Target, the chemotaxis protein CheY from Magnetobacterium: MIAEVDIGLLKKEVTVLCVEDELIIMESLRMVLRRRFDLIYMASNGEKGLELFKKHNIDIVITDIMMPVMSGIEMARNILELKPATPIIALSAINEGPLMKQVIDVGIKWHIIKPFSDEEFFSVIYEAAIEAYQRREQSTS

Starting minibinder: NDDDEPATSDEQERIFSLLREMLRKIMREGDFSKEELVRKLMIKLKKRPEEYRKMRRAFSEEEIAHLMRVLVEQALQ

In silico complex, binder last:
């Protein structure tokens, strides 16, 4: 499954939106993400994340659940209303388990619980990236 | 050997909180340039060898310095 997609192709062609409200954490995520993806957008809240999603062709979305201004769940609802098949990866703290019903109900398919290793993080993100890439290929063939 | 493991996301967040606290104390002690604040933070992190090792497994020293610049710029706004 994942072995049949060239990781170098995902790096060049998959566009990532990452939404994180704490600047230092956002910058640490950007550093890690840019090692594997060339096309990255970062936003500091759900409202700015949604704005970027509307302006650009975003393939996958990575978002915290709990954010001020607009939560990750509310942002995801708006994104999936615009583009229903968009892969969205939710990042949550262990104490945010009660929000998982809402995450599932809104249509978020991938979930990573903090704390996570880089290996756990990218395992999930590559699955989402492959799905987005394959869907885009279907649309353009 | 546990010190070969990169810092988890939770461990990184704890270290960032610690650095913010240290930065606030340093800024109350004097009027330092951005570069001096980064240098002082790096020295303080290196005096915590377990935390420094965990960060270095995740980030280069240059990347850690960049993250410290982000903290300093936030604090000076």

All structures and binding effects here are computed predictions, not measurements.

## Mutant 1

As a result of His66Gln, the binder gains predicted affinity. The starting design has no reliable placement on the target, whereas this mutant docks with Gln66, in helix 4, against target Met31. A flexible, neutral side chain may fit beside that methionine better than a ring. The mutation is kept.

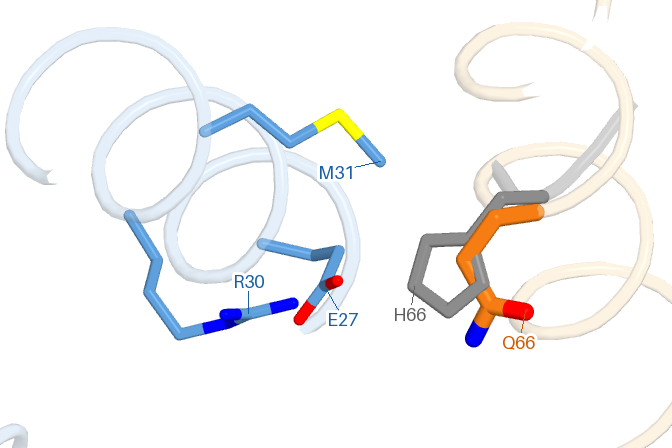
His66Gln near target Glu27, Arg30 and Met31, with the old side chain gray, the new one orange and target residues blue. The close-ups each come from a single predicted structure, whose polar contacts are dashed; the text follows the consensus of the predictions, so the two can differ.

## Mutant 2

For Ser9Leu/Leu67Asp, the predicted verdict is strongly unfavorable, and no dependable binding mode remains. In the best design so far, Ser9 in helix 1 hydrogen-bonds to the backbone of target Phe116, while Leu67 in helix 4 lies against target Ile24, Glu27, Ser28 and Met31. Burying aspartate there, beside a glutamate, is probably costly, though Leu9 could also contribute. Both mutations are dropped.

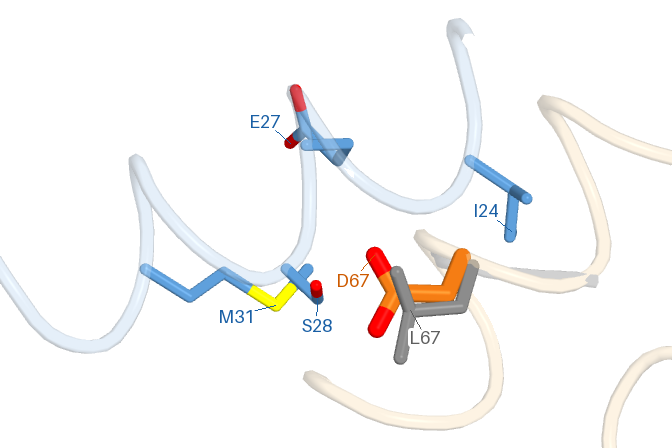
Leu67Asp laid onto the earlier pose, with target Ile24, Glu27, Ser28 and Met31.

## Mutant 3

Ala58Val makes the binder bind better in the prediction, and is carried forward. This helix 3 residue hydrogen-bonds through its backbone to target Arg35 both before and after, so the contacts do not explain the gain.

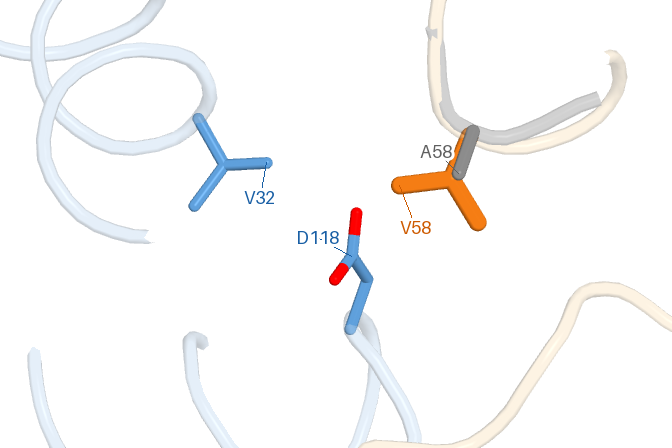
Ala58Val with target Val32 and Asp118.

## Mutant 4

With Glu13Asp, modelled affinity is lower than for the best design so far. Glu13 in helix 1 rests on target Ile25, which aspartate only grazes. The charge is unchanged, so losing a methylene's worth of reach is a likely cause. Glu13 stays.

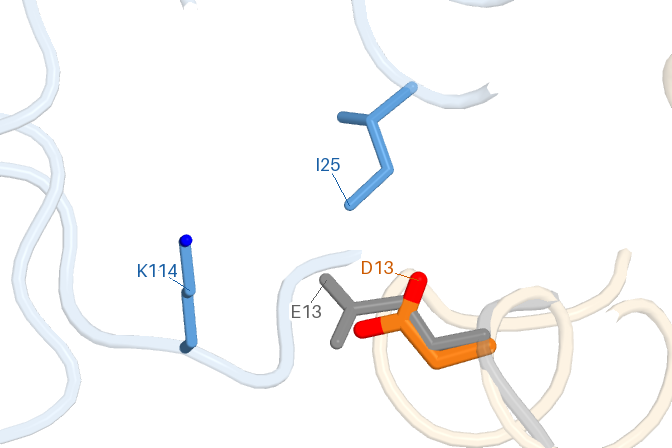
Glu13Asp with target Ile25 and Lys114.

## Mutant 5

On this prediction, Asp2Glu/Ala7Val would make binding stronger. Both sit in the binder's N-terminal loop. Residue 2 has no lasting contact in either form, while Val7 brushes target Phe116 and Ser117, which alanine did not. That extra nonpolar surface may help, but the mutations are not tested separately. Both are kept.

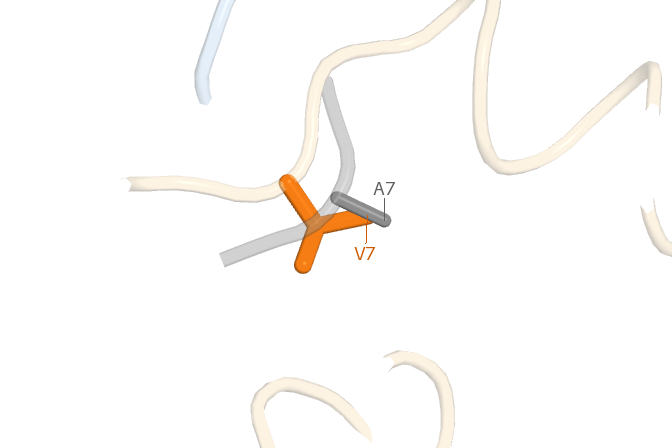
Ala7Val, with no target residue near enough to be drawn.

## Mutant 6

Next to the best design so far, Gln66Arg is predicted to bind worse. Both side chains lie against target Met31, so the contacts offer no clear cause. Added bulk, or positive charge near target Arg34, may be unwelcome. Gln66 stays.

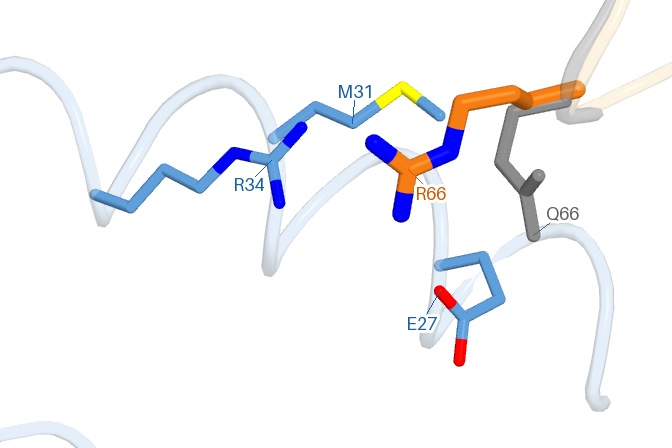
Gln66Arg with target Glu27, Met31 and Arg34.

## Mutant 7

With Asp10Phe/Glu63Leu/Gln74Pro, predicted affinity is essentially neither gained nor lost, but the binder docks differently. In helix 4, Glu63 had touched target Met31 and formed a salt bridge with Arg35; Leu63 instead meets target Val32, Phe116 and Asp118. Binder residues 10 and 74 lose their respective contacts with target Pro115 and Leu23. New hydrophobic packing may offset these losses. The mutant is not adopted.

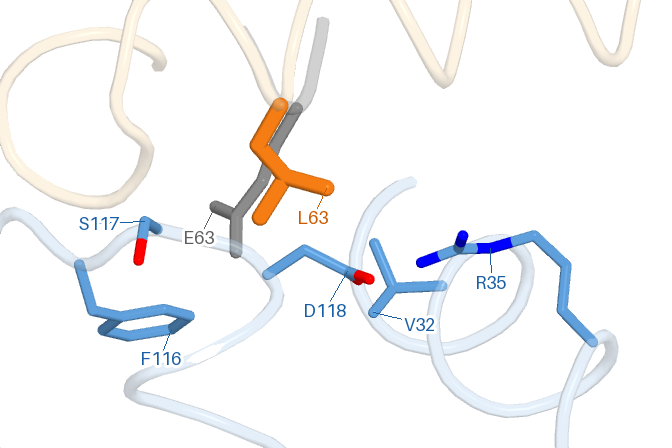
Glu63Leu, with the old binder laid onto the new pose, near target Val32, Arg35, Phe116, Ser117 and Asp118.

## Mutant 8

Looking at Ser9Trp/Glu13Arg/Phe59Tyr, the computed verdict is very unfavorable. Trp9 keeps the backbone-to-backbone hydrogen bond with target Phe116 and reaches Ser28, Leu29, Val32 and Asp118, but loses serine's additional bond to the Phe116 backbone. Arg13 stays on target Ile25 and pairs with Glu22, yet approaches the like-charged Lys114. In a binder loop, Tyr59 keeps target Met31 and trades packing on Ser28 for a hydrogen bond. Binder Phe16 also gains target Ile25.

Crowding or repulsion may outweigh the added contacts, though no single mutation can be blamed. None is kept.

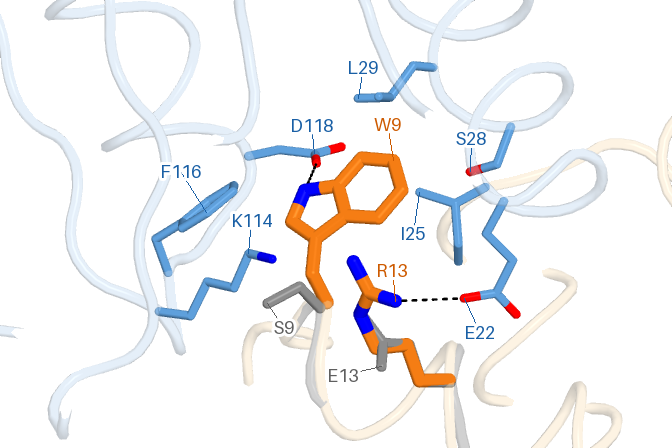
Ser9Trp and Glu13Arg with target Glu22, Ile25, Ser28, Leu29, Lys114, Phe116 and Asp118.

## Mutant 9

Asp10Phe/Glu63Gln/Leu71Met makes the binder bind far worse in the model. Phe10 and Met71 preserve contacts with target Pro115 and Ile24, respectively, and binder Phe59 gains target Val32. Gln63 still touches target Met31 but, being neutral, loses the Arg35 salt bridge. That is a plausible cause, although it is not isolated. All are discarded.

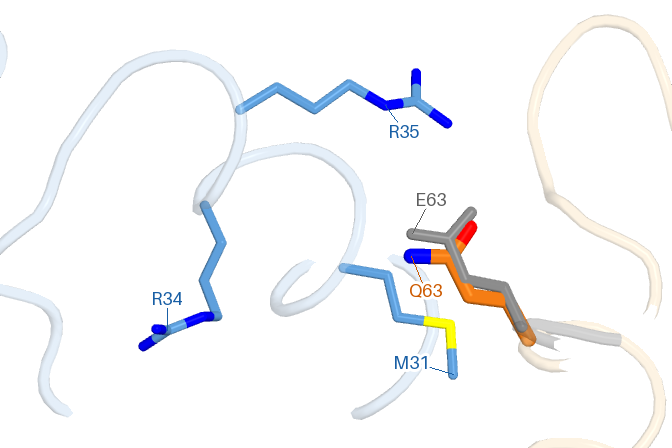
Glu63Gln with target Met31, Arg34 and Arg35.

## Mutant 10

For Phe16Gln, predicted affinity is much lower, and the complex has no trustworthy arrangement. Phe16 in helix 1 had covered target Ile24 and Ser28. A polar amide probably cannot replace the ring's broad hydrophobic face. Phe16 stays.

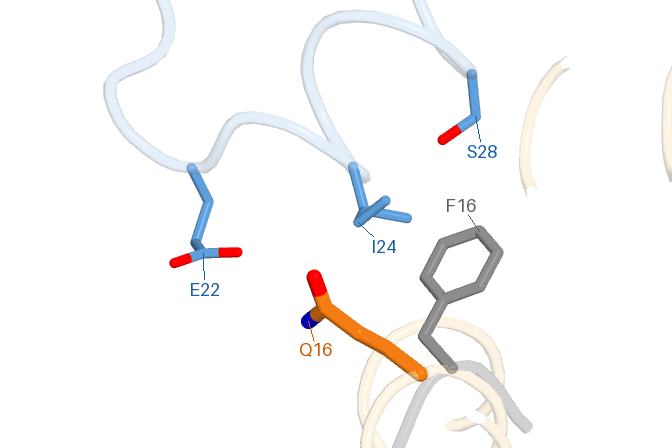
Phe16Gln with target Glu22, Ile24 and Ser28.

## Mutant 11

On this prediction, Glu13Arg/Arg20His/Gln66Ile would make binding much weaker. Arg13 again touches target Ile25 and pairs with Glu22 near Lys114, while His20 in helix 1 loses Arg20's salt bridge to that same glutamate. Ile66 remains on target Met31, and binder Thr8 and Phe16 pick up target Pro115 and Ile25, respectively. Moving the salt bridge closer to a lysine may be a poor trade, but the effects cannot be separated. None is retained.

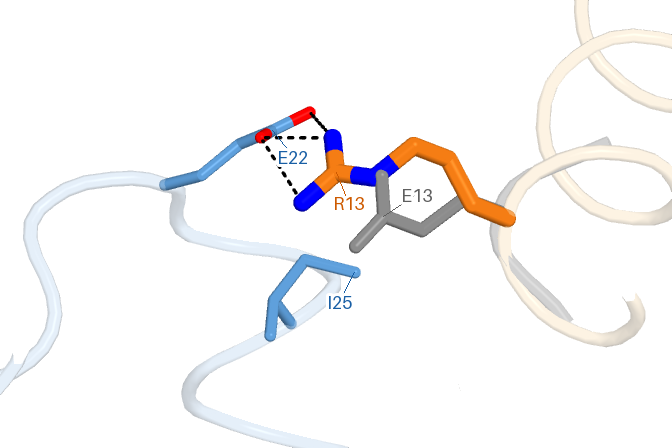
Glu13Arg with target Glu22 and Ile25.

## Mutant 12

Against the best design so far, Gln12Asp/Glu13Leu/Glu63Asp is expected to bind far worse, with no convincing placement. Gln12 had skimmed target Ser28 and Asp118, Glu13 had rested on target Ile25, and Glu63 had engaged target Met31 and Arg35. Asp12 might repel target Asp118, and Asp63 might be too short for the salt bridge, but neither idea is tested alone. The mutant is dropped.

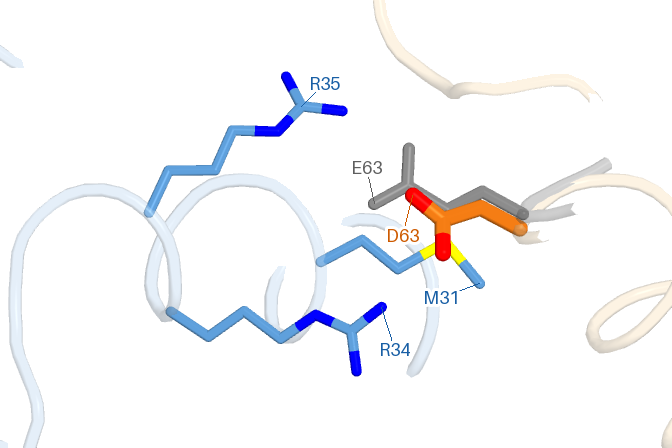
Glu63Asp laid onto the earlier pose, with target Met31, Arg34 and Arg35.

## Mutant 13

As a result of Phe16Asn/Arg20Lys, much predicted affinity is lost. Lys20 preserves the salt bridge with target Glu22, while Asn16 touches target Ile24 but no longer Ser28. Given the Phe16Gln result, removing the hydrophobic ring is the likelier cause. Neither mutation is kept.

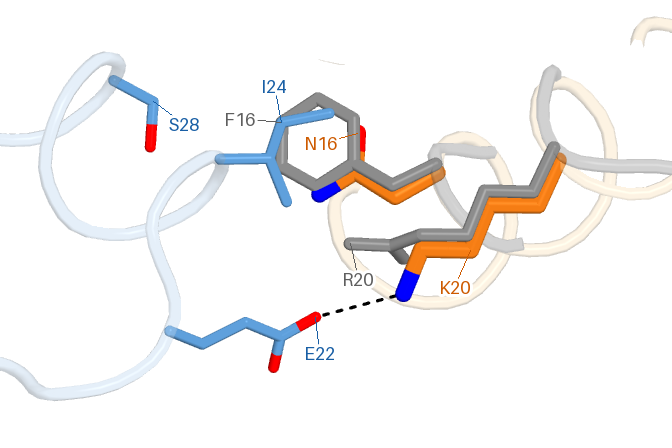
Phe16Asn and Arg20Lys with target Glu22, Ile24 and Ser28.

## Mutant 14

For Asp10Glu/Glu63Leu/Leu71Asn, the modelled verdict is strongly unfavorable, and the binder shifts position. As in mutant 7, Leu63 leaves target Met31 and Arg35 for Val32, Phe116 and Asp118. Glu10 loses target Pro115, and Asn71 gives up leucine's packing on target Ile24 for a glancing contact with Met31. Since Leu63 also appeared in a neutral mutant, its companions probably matter, perhaps especially the polar Asn71. All are dropped.

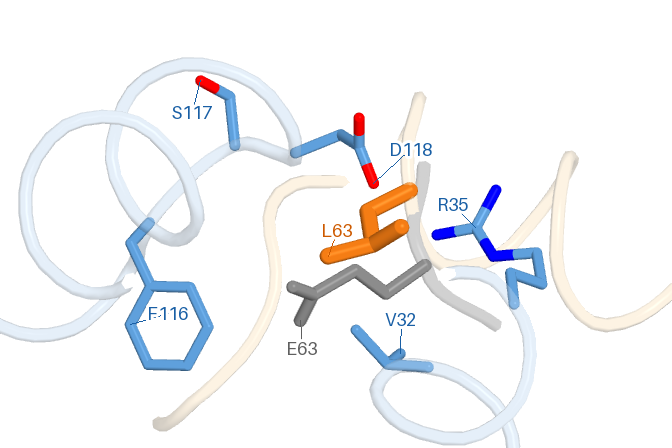
Glu63Leu, with the old binder laid onto the new pose, near target Val32, Arg35, Phe116, Ser117 and Asp118.

## Mutant 15

Glu5Lys/Asp10Ala/Glu11Asp makes the binder bind better in the prediction. Loop residue 5 and helix 1 residue 11 have no persistent target contact before or after, and Ala10 touches target Pro115 as aspartate did. The contacts leave the gain unexplained, though less negative charge or alanine's preference for helices could help. All are carried forward.

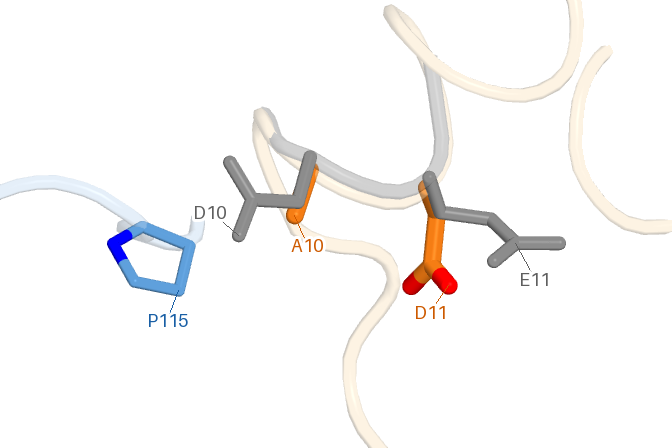
Asp10Ala and Glu11Asp with target Pro115.

## Mutant 16

With Ser9Thr/Leu19Met/Arg48His, computed affinity is higher than for the best design so far. Thr9 retains serine's hydroxyl, along with its packing and hydrogen bonds at target Phe116. Residue 19 in helix 1 and loop residue 48 make no steady contact in either form, and binder Phe16 loses target Ser28. Threonine's methyl group may improve the fit, but the contacts do not reveal which mutation helps. All are kept.

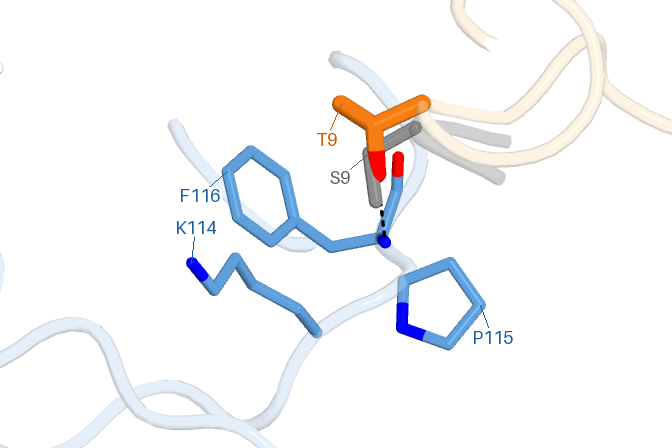
Ser9Thr with target Lys114, Pro115 and Phe116.

## Mutant 17

On this prediction, Thr9Ile/Val58Trp/Val70Met would make binding far weaker, leaving no reliable docked structure. Thr9 had bonded to target Phe116, the Val58 backbone to target Arg35, and Val70 in helix 4 had nestled against target Leu23, Ile24 and Glu27. Isoleucine lacks the hydroxyl, and the other two replacements may be too large, but the cause is unresolved. None is kept.

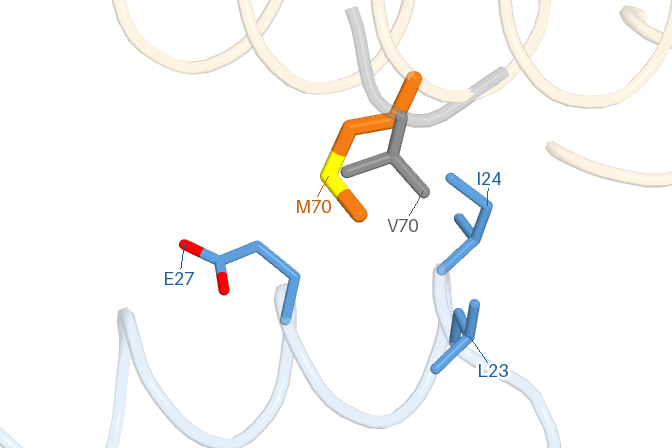
Val70Met with target Leu23, Ile24 and Glu27.

## The resulting design

Mutant 16 is the best overall. It carries Asp2Glu/Glu5Lys/Ala7Val/Ser9Thr/Asp10Ala/Glu11Asp/Leu19Met/Arg48His/Ala58Val/His66Gln and is predicted to bind far better than the start, with a confidently modelled interface.

Final sequence: NEDDKPVTTADQERIFSLMREMLRKIMREGDFSKEELVRKLMIKLKKHPEEYRKMRRVFSEEEIAQLMRVLVEQALQ

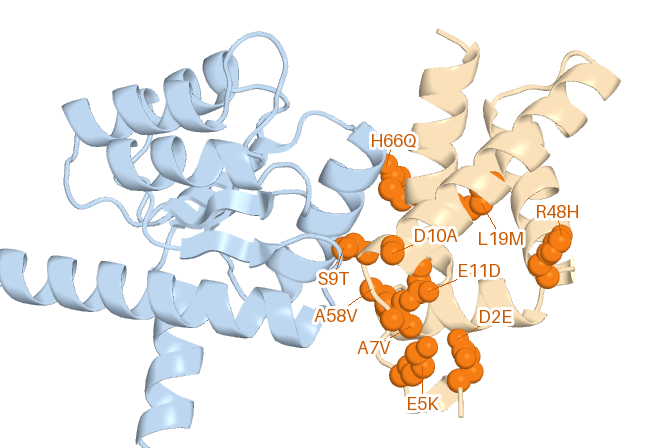
The final complex, with the target pale blue, the binder pale orange and side chains that differ from the start as orange spheres.

## What the predictions favor for CheY

The predictions favor hydrophobic cover for the target helix bearing Leu23, Ile24 and Met31. Binder Phe16, Phe59, Leu67, Val70 and Leu71 supply it, flanked by Gln74 on target Leu23 and neutral Gln66 on target Met31. The evidence is most direct for the ring at 16 and glutamine at 66.

At the target's Pro115–Phe116 loop, the favored binder has a small hydroxyl-bearing residue at 9, supported by Thr8 and Ala10. Glutamate suits binder position 13, where it reaches target Ile25 despite the nearby Glu22. It also suits position 63, where it finally forms salt bridges with target Arg34 and Arg35, the latter also bonding to the binder's Val58 backbone.

The clearest changes to avoid in the binder are an amide at 16, aspartate at 13 and arginine at 66. Large hydrophobic residues at 9, arginine at 13 and polar residues at 67 or 71 also accompany steep predicted losses, though only in combination with other mutations. Extra contacts alone do not ensure better predicted binding.